# Substitutions in a minibinder against sulfur reduction protein DsrE

The target is sulfur reduction protein DsrE from Rubrivivax rivuli.

Target sequence: MDMGGSVIEVCRRRPPKLSAAARKKLACPGRHGDATCATKPLPPPPETSMHKVALVIYSQLEGSGRSAIYRQMMFAQELQRAGDDVCIVFDGAGSVAAAALADPGNPLHPLFESVRAQVRGVCRYCAKSYGVLEAIEAAALPLLGDDRGHASLRALLNEGRQIVTV

Starting binder sequence: GEEEEREYRRLVRERIEEMRRLGMSREEIRELRFFAGAFREQPSAEMAKELVELLYRMMLREHRARKAAQ

This is the structural model for those sequences.
Amino acid sequence: MDMGGSVIEVCRRRPPKLSAAARKKLACPGRHGDATCATKPLPPPPETSMHKVALVIYSQLEGSGRSAIYRQMMFAQELQRAGDDVCIVFDGAGSVAAAALADPGNPLHPLFESVRAQVRGVCRYCAKSYGVLEAIEAAALPLLGDDRGHASLRALLNEGRQIVTV
Amino acid sequence: GEEEEREYRRLVRERIEEMRRLGMSREEIRELRFFAGAFREQPSAEMAKELVELLYRMMLREHRARKAAQ
């Protein structure tokens, strides 16, 4: 089983063997002193951007989907602690996961409650199609239908969000 | 404390031994171990134990449903 790799890659791209001073020069590539841009200076880059993220959950709470959804809820907590802007959308079969998480008897219910304020909603069409609409309504989770009865994913992009799916 | 941690480890080991006896998969056992670790974040050992038991029962039900469909 590949654990994601290696993820990627520990920056095996080694940093150059250069000194820290040389790295500072590399970190500012490109514009310094070159410029014929004197007439309109660029603003300084933001030091750190606040992340805006939408976590869109398609998986059900079973098998590999169980740990995947757990990790997404942990990620939502991580983003909240950092002061980032996160929302959670349950779409497709993920509407079934939303109903399961809302059940106080579910072992992941406490974690779900800790991020519930960040739940933007559940796709209405999908909740109905998967037979969980009444459960979602009883749990008082928002329902989304602005894309012809489905949750609009494009609305998330319009808000400037990165979209992460699981 | 240490006594509660030993009891928790014992519970988890007992459930894993049961899963093996019932023929549940290595993947299912790994899943229980994963969540047993995650549930240590609960405020009390009693809550963590309860969550392990709930998860075990859900996984057992899923296992039995798959076998009945064969």

All structures and binding outcomes described here are computed predictions rather than measurements.

1. The first candidate carries P43F+L54Q, and predicted binding is improved. The starting binder cannot be placed reliably on the target, whereas this one rests F43, in a loop, against target P110, and Q54, in helix 3, against target P107. Proline rings offer good surfaces for aromatic side chains and flat amides, although the paired change leaves each substitution's share unknown. The candidate becomes the parent sequence, on which further substitutions are made.

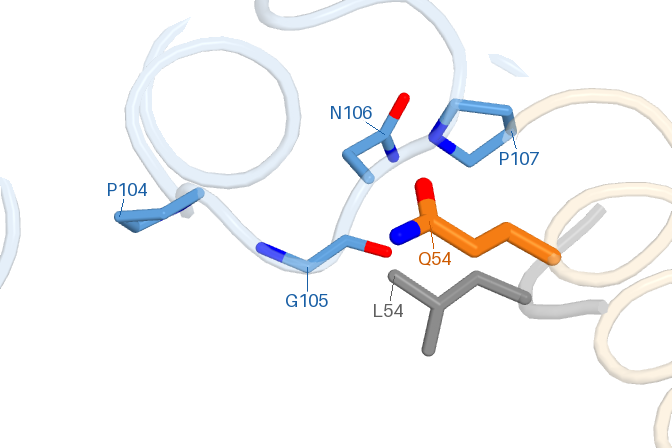
L54Q beside target P104, G105, N106 and P107, with the old side chain in gray, the new one in orange and target residues in blue. Only one of the repeated predictions is pictured each time, with dashes for its possible hydrogen bonds; the text counts only contacts that most of the models share.

2. With L51M, in helix 3, predicted affinity increases. Leucine touches target P107 and P110, while methionine keeps only P110. Elsewhere, binder Q42 gains a hydrogen bond to target Q77, and binder Q54 reaches target G105. The flexible, unbranched methionine may let its neighbors settle more favorably. L51M is carried forward.

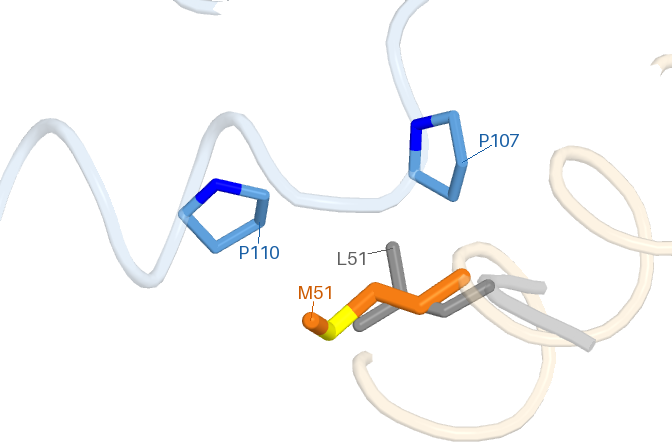
L51M with target P107 and P110.

3. E4D leaves predicted binding essentially unchanged. Neither acid makes a lasting contact with the target from this position in helix 1, so shortening the side chain probably has little to disturb. The parent sequence is retained.

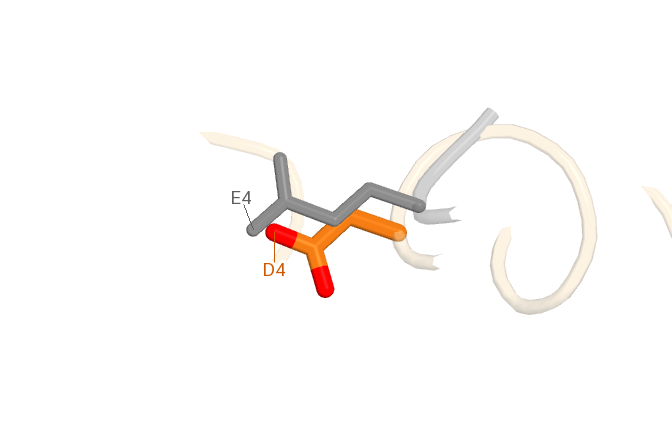
E4D, with no target residue near enough to show.

4. Predicted binding is reduced by F43N. The phenylalanine in the binder's loop lies against target P110 and L111, a nonpolar patch that the small, polar asparagine does not engage. Binder M51 also loses target P110, binder Q54 loses target G105, and binder Q42 moves its hydrogen bond from target Q77 to Y70. The ring thus appears to steady the interface beyond its own contacts, and F43 stays.

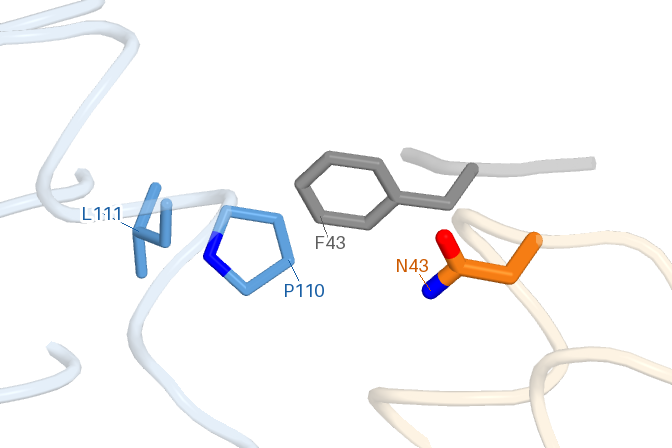
F43N with target P110 and L111.

5. The next candidate carries Q54Y, and predicted affinity decreases sharply. Glutamine fits against G105 and P107 in a target loop, but with tyrosine the binder has no dependable placement. A bulky ring may be hard to accommodate so close to that loop, though there are no new contacts to confirm this. The parent sequence keeps Q54.

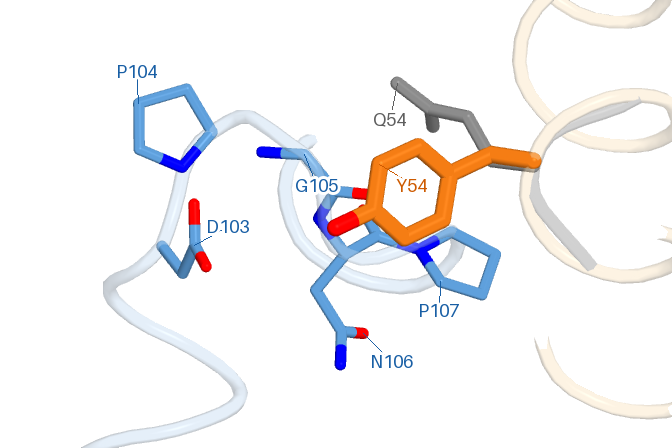
Q54Y superimposed on the parent's pose, beside target residues D103 through P107.

6. F35L, in helix 2, greatly reduces predicted binding. Phenylalanine contacts target R66, S67, Y70 and L108; leucine holds R66 and Y70 but lets go of S67 and L108. A new contact between binder M58 and target R66 does not make up the difference. The site seems to call for the reach and flat face of an aromatic ring, and the substitution is dropped.

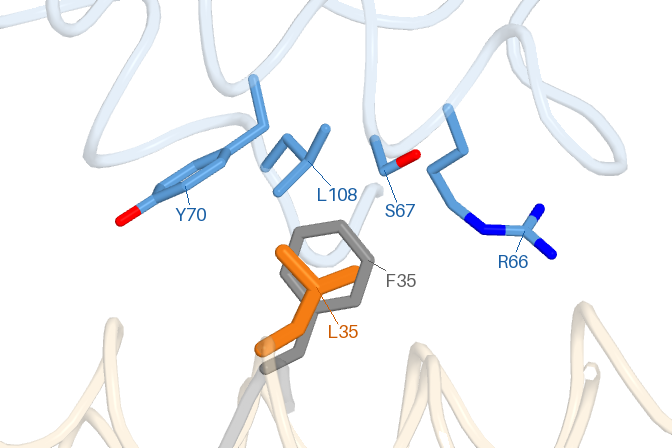
F35L among target R66, S67, Y70 and L108.

7. With F35Y at the same position, predicted binding is about unchanged. Tyrosine preserves the packing against target R66, Y70 and L108, and hydrogen-bonds to the backbone of target R66 and S67. This supports the idea that the ring is what matters. The added hydrogen bonding may only repay the cost of taking a hydroxyl out of water. F35 remains in the parent sequence.

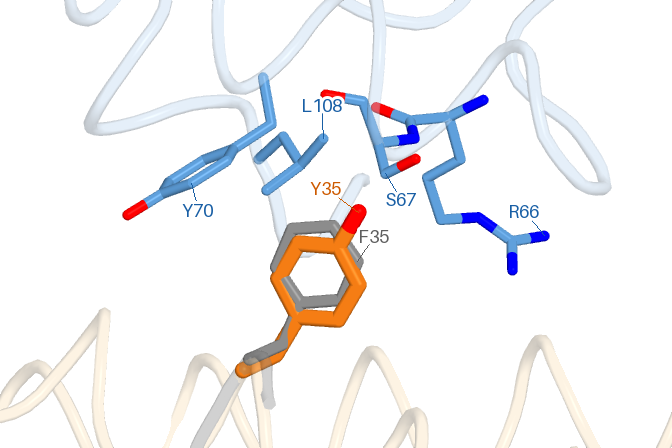
F35Y among target R66, S67, Y70 and L108.

8. For E31R+E62D, predicted affinity decreases steeply. In the parent sequence, E31 in helix 2 and E62 in helix 3 form salt bridges with target R66, while the candidate has no well-defined bound arrangement. Arginine at position 31 would set one positive charge against another, and the shorter aspartate at position 62 might fall short of its partner. Either or both could be responsible, and neither is kept.

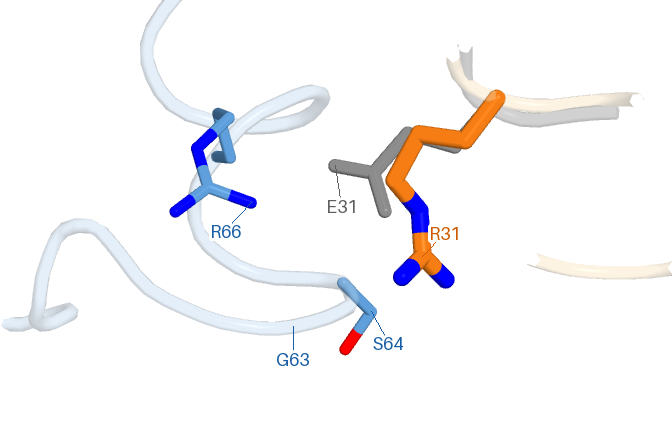
E31R near target G63, S64 and R66.

9. When E31A is made alone, predicted binding is greatly reduced. The salt bridge to target R66 disappears, and alanine forms no persistent contact in its place. Since no repelling charge is introduced, the result suggests that the glutamate itself makes a major contribution. The parent sequence retains E31.

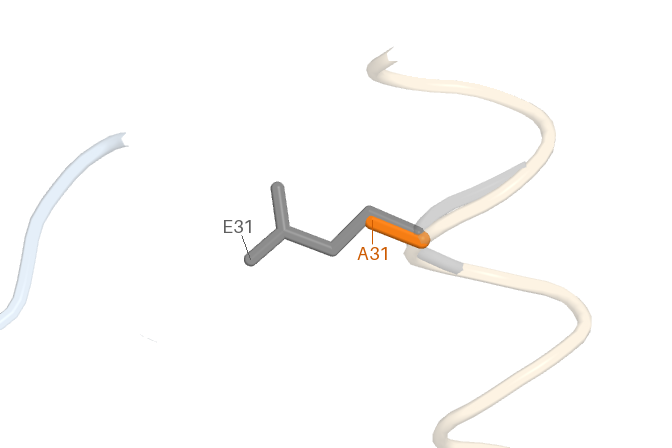
E31A, with the parent binder superimposed on the candidate's pose and no target residue close enough to draw.

10. A38G, in helix 2, improves predicted binding. The alanine methyl group presses against target Y70, which glycine only grazes. Glycine usually costs a helix some stability, but removing the methyl may give the target's ring more room and let the surrounding side chains seat better. The contacts alone do not establish the cause. A38G joins the parent sequence.

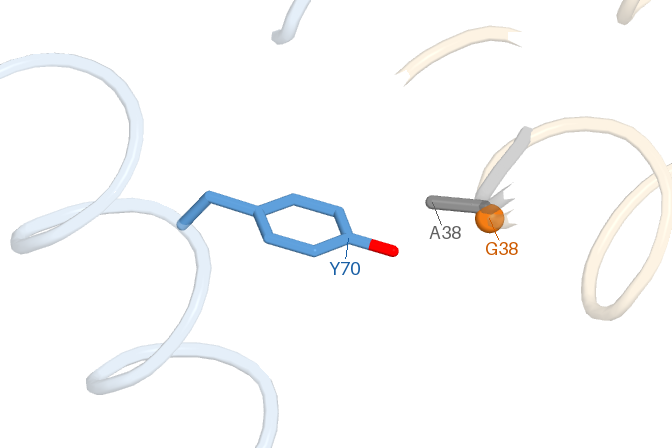
A38G beside target Y70.

11. Predicted affinity decreases with L55I, in helix 3. Both isomers touch target P107, but binder M47 loses its contact with target P110, while binder M58 gains one with target R66. Isoleucine branches closer to the backbone and may shift how the helix lies across the target's prolines. L55 is retained.

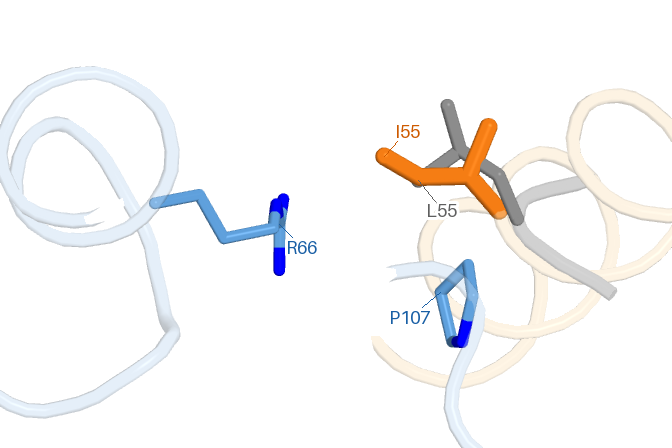
L55I with target R66 and P107.

12. The candidate bearing S44P shows no appreciable change in predicted binding. This loop position follows binder F43, yet neither serine nor proline engages the target steadily. The loop apparently tolerates the stiffer residue without benefiting from it, and the substitution is not adopted.

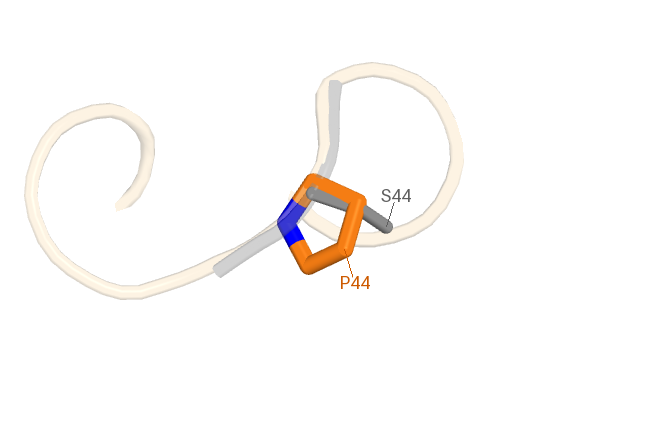
S44P, with no target residue within drawing range.

13. G37R+V52L leaves predicted affinity about where it was. Position 37 in helix 2 and position 52 in helix 3 have no lasting target contacts before or after the change. The hydrogen bond from binder Q42 to target Q77 is lost, which suggests that it is dispensable here. The parent sequence stands.

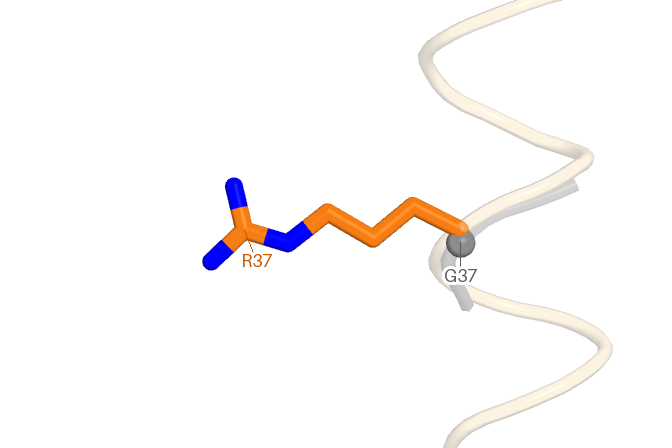
G37R, with no target residue near enough to appear.

14. Predicted binding is effectively unchanged by K67R. One positive side chain replaces another near the end of helix 3, and neither stays in touch with the target. Lysine is kept.

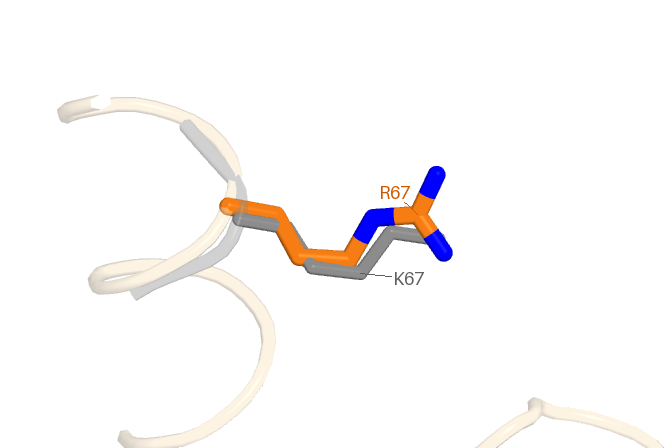
K67R, with no target residue close enough to show.

15. With F35W+Q54L, predicted binding is severely reduced. In the parent sequence, F35 sits among target R66, S67, Y70 and L108, and Q54 lies against target G105 and P107; the candidate cannot be positioned with confidence. Tryptophan may be too large for a site that accepts phenylalanine and tyrosine. Leucine, the starting residue at position 54, may suit the target loop's polar backbone less well than an amide does. The two effects cannot be separated, and both substitutions are discarded.

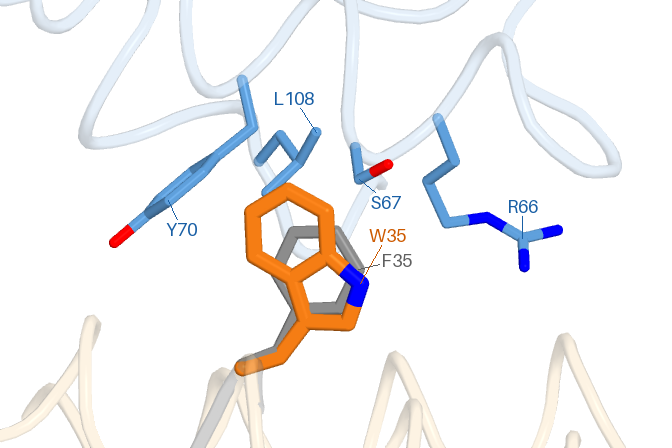
F35W superimposed on the parent's pose, among target R66, S67, Y70 and L108.

16. E4D recurs, now in a parent sequence containing G38, and predicted binding is again about unchanged. As before, neither glutamate nor aspartate holds a contact with the target, and E4 is retained.

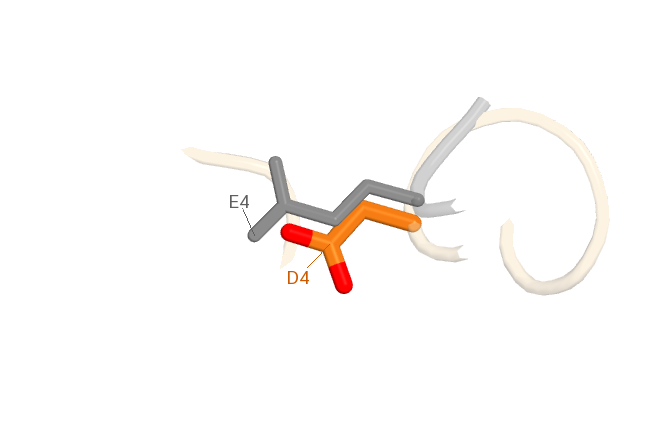
E4D, with no target residue close enough to draw.

The best design overall carries A38G+P43F+L51M+L54Q. Its predicted binding is greatly improved over that of the starting binder, and its interface is modelled with confidence.

Final binder sequence: GEEEEREYRRLVRERIEEMRRLGMSREEIRELRFFAGGFREQFSAEMAKEMVEQLYRMMLREHRARKAAQ

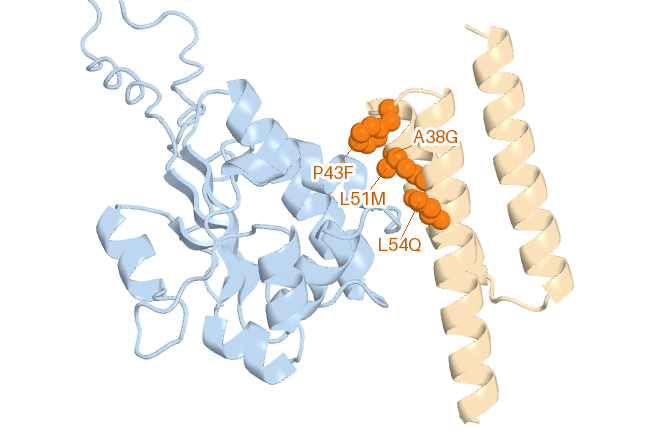
The whole final complex, with the target in pale blue, the binder in pale orange and the side chains that differ from the start as orange spheres.

The predictions favor a binder that meets DsrE with helices 2 and 3 and the loop between them. Target R66 is paired with glutamates at binder positions 31 and 62, although only E31 is tested on its own. Binder position 35 is best filled by phenylalanine or tyrosine, whose ring spans target R66, S67, Y70 and L108. Binder F34 and F39 add untested aromatic contacts to the same patch, and at binder position 38, facing target Y70, glycine is preferred to alanine.

The target stretch from G105 to L111 favors closely fitted, mostly nonpolar partners. Binder F43 covers target P110 and L111, binder M47 and M51 meet target P110, and binder L55 and M58 meet target P107. Glutamine is the favored residue at binder position 54, against target G105 and P107.

The predictions argue against removing the binder's acid at 31, or placing leucine at 35, asparagine at 43, tyrosine at 54 or isoleucine at 55. They also disfavor the pairs E31R+E62D and F35W+Q54L. The substitutions tried at binder positions 4, 37, 44, 52 and 67, which make no sustained contact with the target, offer no predicted gain.